Biochemist: Which surface of the target does the binder cover?

Structural biologist: A mostly helical face of a protein from Actinomycetes with three ankyrin repeats. Alanines, leucines and a phenylalanine provide nonpolar patches, with a short loop, histidines and charged side chains among and around them. The binder is a 64-residue minibinder that lays two helices across this face.

Biochemist: The target sequence is: MSGYWTPAPHAVEQEDAETLARLLAAGSDPDEVFGDMTLLTHAIDVEGDGALQSRGPLTVHTTAALPAFGADPEPADPGGRTPVDMAKHDGHDLATRLLHTHIGRRAAHGG

The starting binder sequence is: GPLERLAEEILRRFFFAVRDIERYYREGEGGRVPNSDRAISRLVESIESLARAYAEVQRAIAAQ

In silico complex, binder last:
Amino acid sequence: MSGYWTPAPHAVEQEDAETLARLLAAGSDPDEVFGDMTLLTHAIDVEGDGALQSRGPLTVHTTAALPAFGADPEPADPGGRTPVDMAKHDGHDLATRLLHTHIGRRAAHGG
Amino acid sequence: GPLERLAEEILRRFFFAVRDIERYYREGEGGRVPNSDRAISRLVESIESLARAYAEVQRAIAAQ
Repeated sequence: MSGYWTPAPHAVEQEDAETLARLLAAGSDPDEVFGDMTLLTHAIDVEGDGALQSRGPLTVHTTAALPAFGADPEPADPGGRTPVDMAKHDGHDLATRLLHTHIGRRAAHGG
Repeated sequence: GPLERLAEEILRRFFFAVRDIERYYREGEGGRVPNSDRAISRLVESIESLARAYAEVQRAIAAQ
């Protein structure tokens, strides 16, 4: 089935942060939209949902990679959710703190 | 080759720093690491620098 998954959303869905980093370094758009989510809201959702379903520890591997490679941590996705909204909805407190850190650093970035 | 090995080392360091963020968060949540926000901020700066370095090396690999 060609074309229904581009590589970056697939890497996010699979929590394959190494592949995601390689794609971003190779020029993939860190703000890519697939469906009604950006890569970043998708990453937060996958990591938060996975923790809830498995009752395992929260991780931030793909969520950390995206802003580090230039994804904007603030704007709402087409579904109307910001990354912080998504993280709070999922109870992903570590993602919430990580996002606030990136937002604060970008806001303080005068140069 | 040597550039691919450097790229892999940079990415490994990137994810070690991400795991340190997770560790500082968990320890700070328990109250054992005061100023965990500051430690996380320094680690965020580090992963941003490592991401830039990784992208630069990957561009050099592509130019070979």

What kind of evidence do we have?

Structural biologist: The complexes are computed models, and every binding outcome is predicted from them rather than measured.

Biochemist: If Y25V and I40L go into the binder, is the complex more or less stable?

Structural biologist: About equally stable in the prediction, so the starting design stays. Binder Tyr25 lies against target Asp93 and Leu94, while valine keeps only Leu94. Binder Ile40 just grazes target Arg97 and Thr101, whereas leucine rests against Arg97. That arginine also trades its hydrogen bond with binder Ser36 for one with binder Asn35.

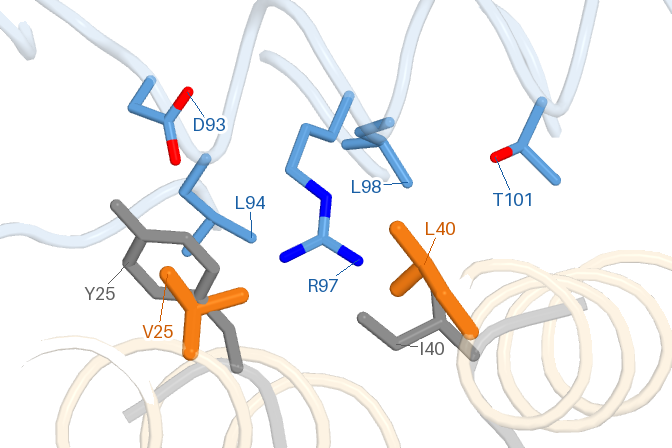
Y25V and I40L, with old side chains in gray, new ones in orange, and target Asp93, Leu94, Arg97, Leu98 and Thr101 in blue. Here and below, any dashes link polar atoms that lie close in one sampled model; only those that persist from model to model count as bonds in the text.

Biochemist: Do V18I and I21F make it a weaker binder?

Structural biologist: No, a stronger one by prediction, and this becomes the best design so far. Binder Ile18 keeps the valine's contacts with target His61 and Ala64 but gives up Val60. Binder Phe21 meets target Leu94 where isoleucine met Leu98. Binder Ile40 now reaches that Leu98, and binder Ile47 reaches target Ala64. Larger nonpolar side chains may fill the interface better, though neither mutation can be credited alone.

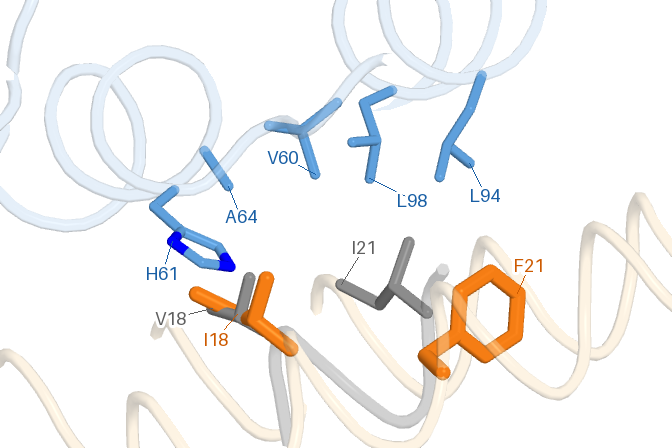
V18I and I21F beside target Val60, His61, Ala64, Leu94 and Leu98.

Biochemist: Do E8Y and E22H impair binding?

Structural biologist: No, predicted binding is left intact, and neither is kept. Binder Glu8 has a salt bridge to target Arg22, while tyrosine finds no lasting partner. Binder Glu22 hydrogen-bonds to target His61 and the Val60 backbone. Histidine bonds to the target's Leu58 backbone instead, stays against Thr59 and Val60, and adds Leu94. The gains and losses may cancel.

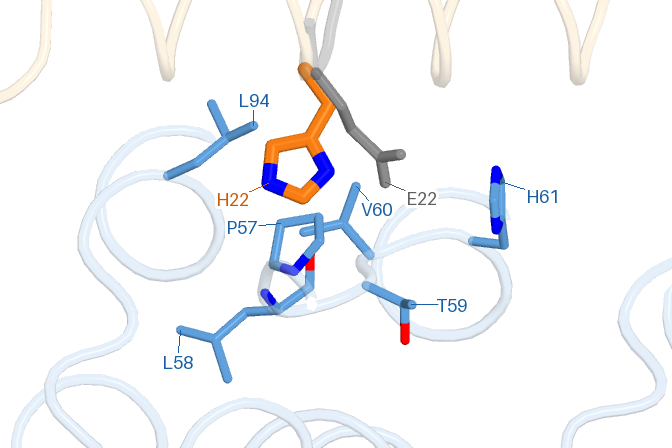
E22H with the target stretch from Pro57 to His61, and Leu94.

Biochemist: With I18Q and R26W, is the complex more or less stable?

Structural biologist: Less stable in the model, so both are dropped. Binder Gln18 only brushes target His61 and Ala64, where isoleucine sat firmly. Binder Trp26 preserves the arginine's contact with target Pro57 and its hydrogen bond to the Leu58 backbone, and adds Leu94. The loosened packing at binder position 18 looks the likelier cause, but this step doesn't separate the two.

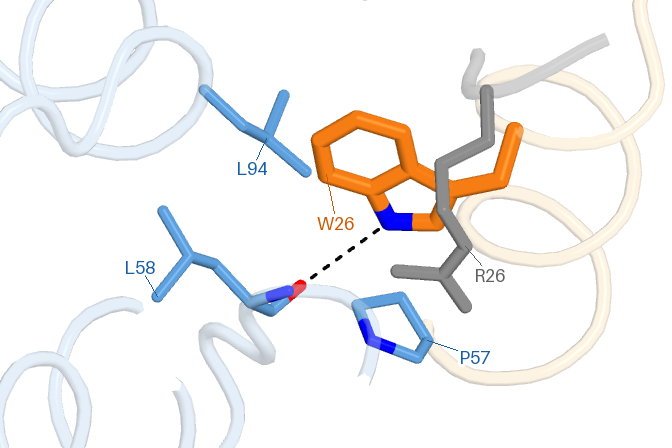
R26W next to target Pro57, Leu58 and Leu94.

Biochemist: Does I40V weaken the binder?

Structural biologist: No, computed binding is essentially unchanged, and Ile40 stays. The shorter valine holds on to target Arg97 and Leu98 but no longer reaches Leu94 or Thr101, which suggests that those extra contacts contribute little.

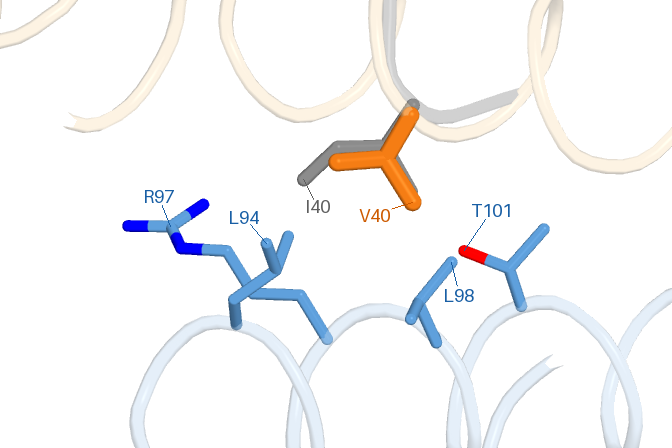
I40V among target Leu94, Arg97, Leu98 and Thr101.

Biochemist: Does Y25S impair binding?

Structural biologist: No, it is predicted to hold about level, so serine isn't adopted. In the best design so far, binder Tyr25 hydrogen-bonds to target Asp93 and Arg97 and leans on Leu94 and Arg97. Serine hardly reaches that surface. Meanwhile binder Phe21 moves from target Leu94 to Val60 and Leu98, so either the tyrosine's bonds are worth little or the repacking compensates.

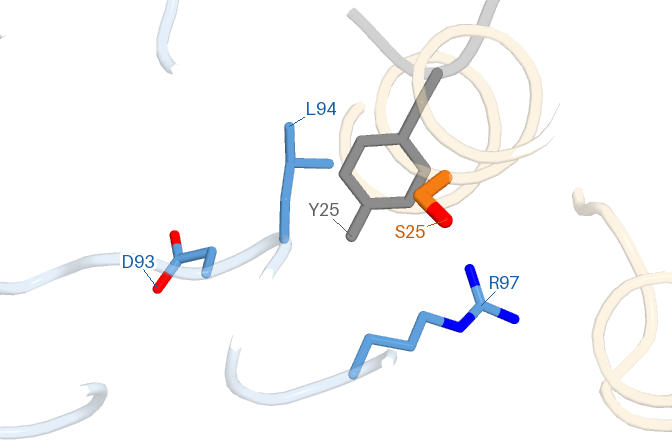
Y25S facing target Asp93, Leu94 and Arg97.

Biochemist: Would I18T make the complex more or less stable?

Structural biologist: Less stable, the prediction says, and Ile18 is retained. Threonine makes a hydrogen bond to target His61 but loses the isoleucine's packing against His61 and Ala64. A hydroxyl has to shed water to enter an interface, and the new bond probably doesn't repay both that cost and the lost nonpolar contact.

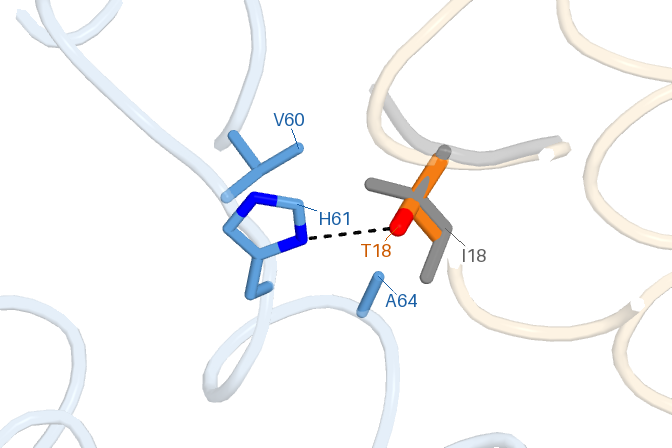
I18T alongside target Val60, His61 and Ala64.

Biochemist: Does Y25V on its own make a weaker binder?

Structural biologist: No, a stronger one in the model, and it joins the best design so far. Binder Val25 gives up the hydrogen bonds to target Asp93 and Arg97 and simply rests on Leu94, while binder Phe21 shifts from that leucine to target Val60 and Arg97. Since serine brought no gain, I infer that a compact side chain helps if it still offers Leu94 a nonpolar surface. The same mutation showed no benefit in the first step, but there it came with I40L and without binder Ile18 and Phe21.

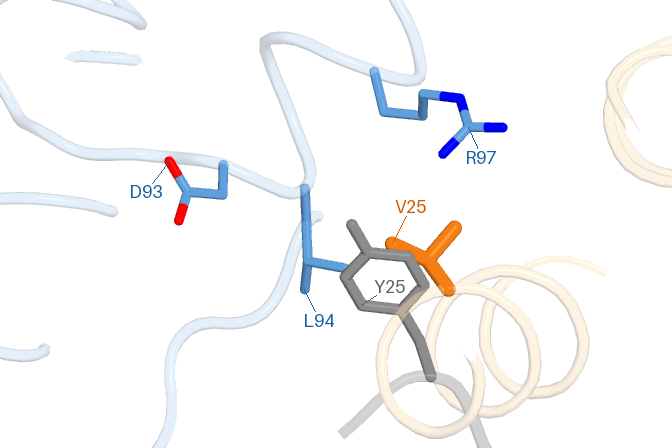
Y25V with target Asp93, Leu94 and Arg97.

Biochemist: Do I18R and E22V impair binding?

Structural biologist: Yes, predicted binding is severely impaired, and the pair is discarded. Binder Arg18 lies against target Val60 and Ala64 and hydrogen-bonds to His61, but it brings a charge into a largely nonpolar spot. Binder Val22 keeps only target Leu94, losing the glutamate's contact with Thr59 and its hydrogen bonds to His61 and the Val60 backbone. Binder Phe14 also comes off target Ala68. Both mutations could contribute.

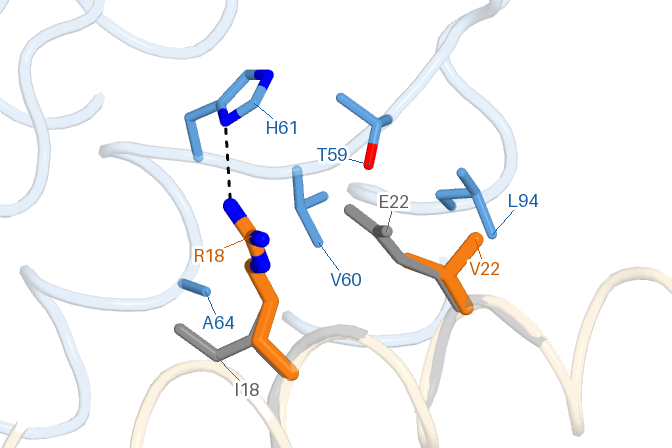
I18R and E22V near target Thr59, Val60, His61, Ala64 and Leu94.

Biochemist: If Q58V goes in, is the complex more or less stable?

Structural biologist: More stable as computed, so it is carried forward. On the binder's second helix, Gln58 contacts target Ala25, and valine covers both Ala25 and Ala26. Alanine side chains offer an amide nothing to bond with, so a small hydrophobic partner plausibly suits them better.

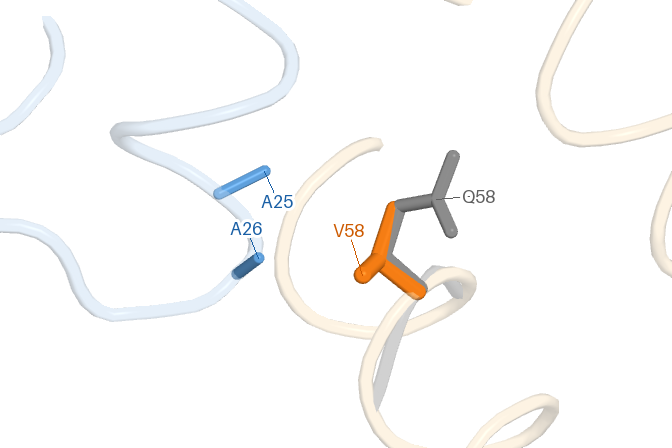
Q58V opposite target Ala25 and Ala26.

Biochemist: Is the binder weaker with L11Q?

Structural biologist: No, its expected binding is about the same, and Leu11 remains. The leucine lies along target Glu18 and Arg22. Glutamine stays on that glutamate and hydrogen-bonds to its backbone. Nearby, binder Glu8 loses both its salt bridge to target Arg22 and its unfavorable closeness to target Glu18, changes that may offset each other.

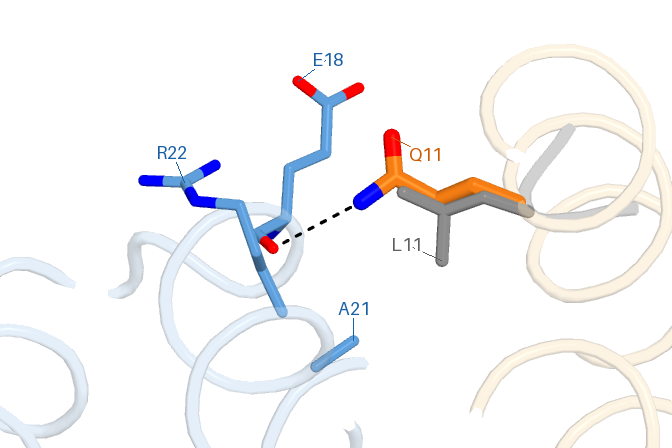
L11Q beside target Glu18, Ala21 and Arg22.

Biochemist: Does A51V impair binding?

Structural biologist: Yes, heavily, according to the prediction, so Ala51 stays. Either side chain touches target Ala68 and Phe69. With valine, however, binder Phe14 loses both of those residues and binder Tyr54 loses Phe69. The added methyl groups seem to wedge the binder's aromatic rings away from the patch, and a salt bridge gained between binder Glu45 and target Arg105 doesn't make up for it.

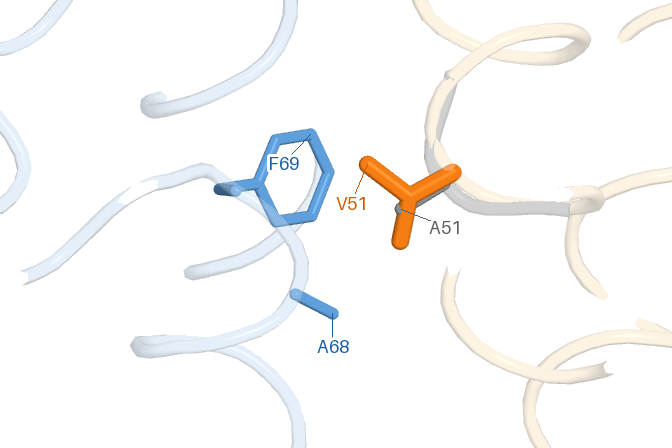
A51V against target Ala68 and Phe69.

Biochemist: Do I40Y and Y54K leave the complex more or less stable?

Structural biologist: Far less stable in the model, and neither is kept. Binder Tyr54 spans target Arg22, Ala25 and Phe69, whereas lysine retains only Phe69, adding a hydrogen bond to its backbone. Binder Tyr40 stays on target Arg97 and exchanges Thr101 for Leu94. The whole binder also shifts on the target. Losing the broad ring at position 54 could unseat it, but so could the added bulk at 40.

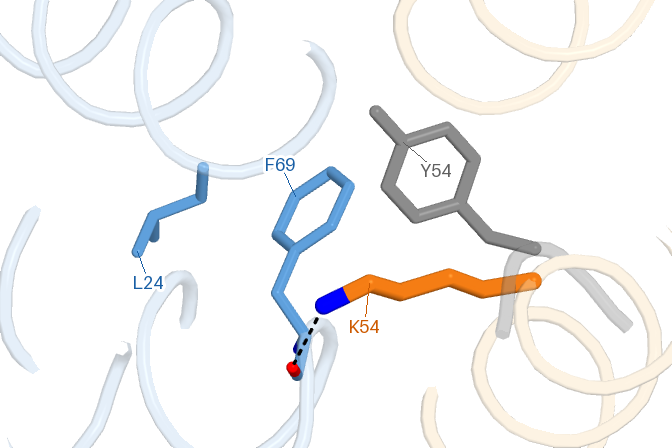
Y54K with target Leu24 and Phe69, the old binder laid onto the new pose.

Biochemist: Does I18R alone make it a weaker binder?

Structural biologist: Yes, weaker by prediction, so isoleucine stays. Arginine still lies against target His61 and Ala64 and even adds Val60, but other contacts suffer. Binder Phe14 leaves target Ala68, and binder Glu22 and Glu48 lose their hydrogen bonds to target His61 and His102, respectively. A long, charged side chain apparently fits here only by disturbing the rest of the interface.

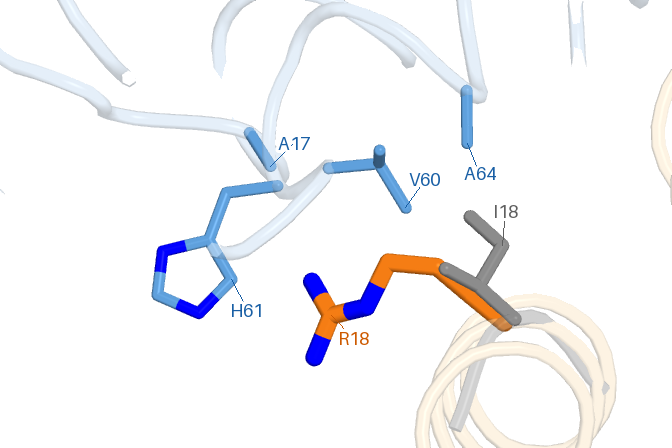
I18R among target Ala17, Val60, His61 and Ala64.

Biochemist: Do I18M and D37Q impair binding?

Structural biologist: No, modelled binding is left intact, and the best design so far is unchanged. Binder Met18 keeps target His61 and Ala64 and extends to Ala65, though binder Phe14 again loses target Ala68. Binder Gln37 hydrogen-bonds to target Thr101, where aspartate has no consistent contact in this design. That fits a preference for nonpolar residues at binder position 18, although the glutamine could be masking a cost.

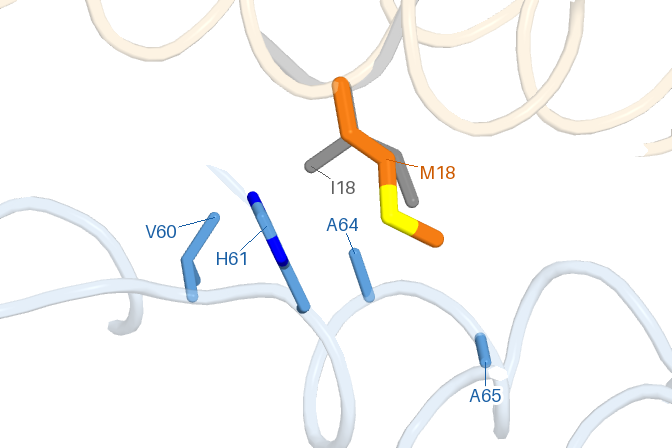
I18M with target Val60, His61, Ala64 and Ala65.

Biochemist: Would the complex be more or less stable with E48V?

Structural biologist: About equally stable as predicted, and Glu48 stays. The glutamate contacts target Ala68, hydrogen-bonds to His102 and forms a salt bridge with Arg105, while valine only skims them. Binder Val58 also slips off target Ala26. The contacts don't explain why so much can go at so little cost, though polar pairs exposed to water often give little net gain.

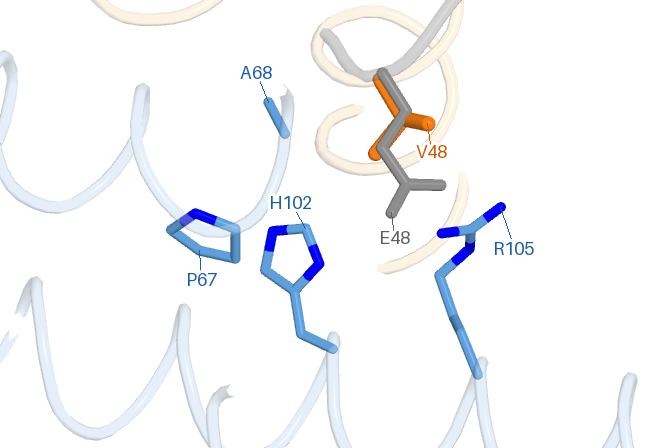
E48V near target Pro67, Ala68, His102 and Arg105.

Biochemist: Do R19K and R26I weaken the binder?

Structural biologist: No, predicted binding hardly moves, and both arginines remain. Binder position 19 has only a glancing contact with target His61 either way. Binder Ile26 gives up the hydrogen bond to the target's Leu58 backbone and just brushes Leu94, so that bond appears dispensable.

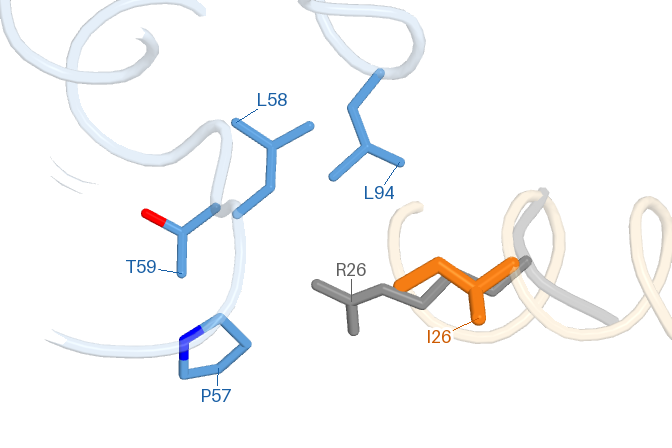
R26I beside target Pro57, Leu58, Thr59 and Leu94.

Biochemist: Do G28V and I40L impair binding?

Structural biologist: No, they are predicted to improve it, and both enter the best design so far. Binder Val28 lightly touches target Arg97, where glycine had no regular contact. Binder Leu40 keeps target Thr101 but releases Arg97, which gains a salt bridge with binder Glu29. The benefit may come from that rearrangement, or from replacing a flexible glycine within a helix, but it can't be assigned to either mutation.

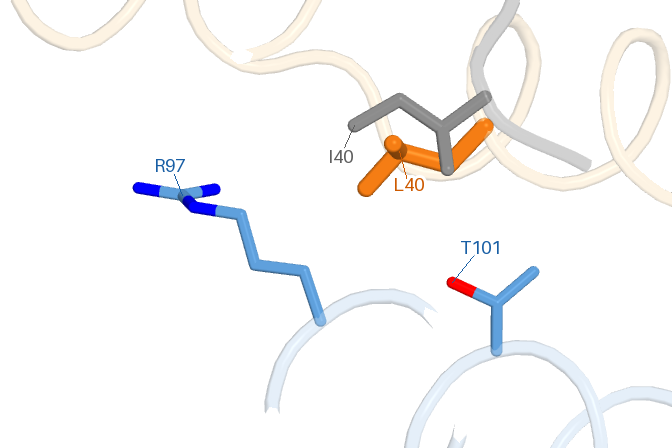
I40L next to target Arg97 and Thr101.

Biochemist: If A55R goes in, is the complex more or less stable?

Structural biologist: About equally stable in the model, so Ala55 stays. Arginine sits against target Ala25 as alanine does, and its charge finds no partner. Binder Phe15 picks up target Ala21 without evident benefit.

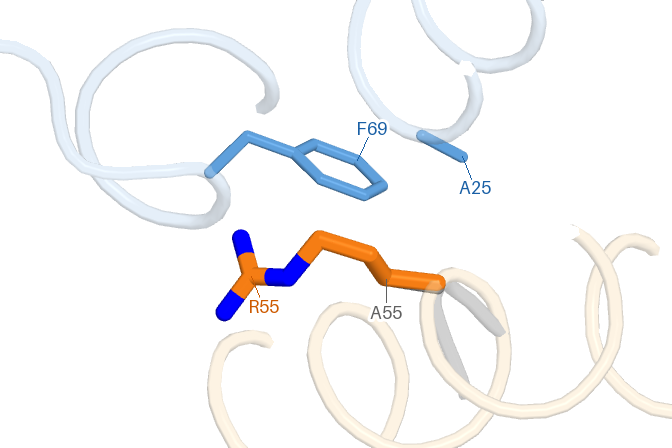
A55R with target Ala25 and Phe69.

Biochemist: Which design comes out best overall?

Structural biologist: The one carrying V18I, I21F, Y25V, G28V, I40L and Q58V. It is predicted to bind far better than the start, and its interface is modelled with confidence.

Its sequence is: GPLERLAEEILRRFFFAIRDFERYVREVEGGRVPNSDRALSRLVESIESLARAYAEVVRAIAAQ

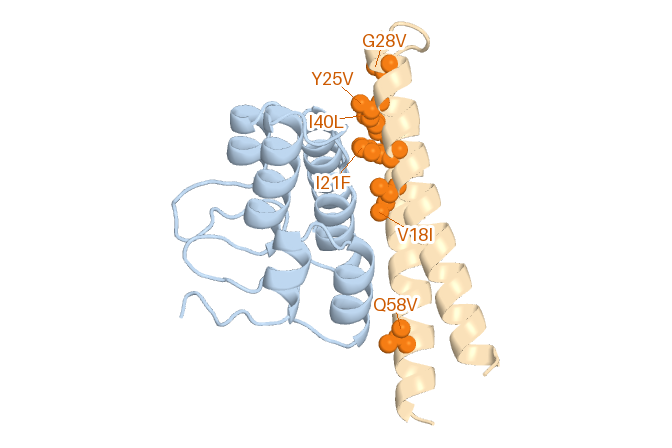
The whole final complex, with the target in pale blue, the binder in pale orange and side chains that differ from the start as orange spheres.

Biochemist: So what does this target want from a binder?

Structural biologist: The predictions favor a closely fitted nonpolar center. Binder position 18 is best hydrophobic, with isoleucine against target Val60, His61 and Ala64. Alanine suits binder position 51, apparently leaving room for binder Phe14 and Tyr54 around target Ala68 and Phe69. Those rings look worth keeping, though Phe14 is never varied and Tyr54 changes only in a pair.

Farther out, the models favor valine at binder position 25 against target Leu94, and at binder position 58 against target Ala25 and Ala26. Binder Phe21, Val28 and Leu40, facing the target helix that bears Arg97, are supported only as members of pairs. Binder position 22 may benefit from a side chain that hydrogen-bonds to the target loop, while the polar contacts of binder Arg26 and Glu48 seem replaceable.

What the predictions argue against is a polar or charged residue at binder position 18, extra bulk at 51, and the combination of tyrosine at 40 with lysine at 54.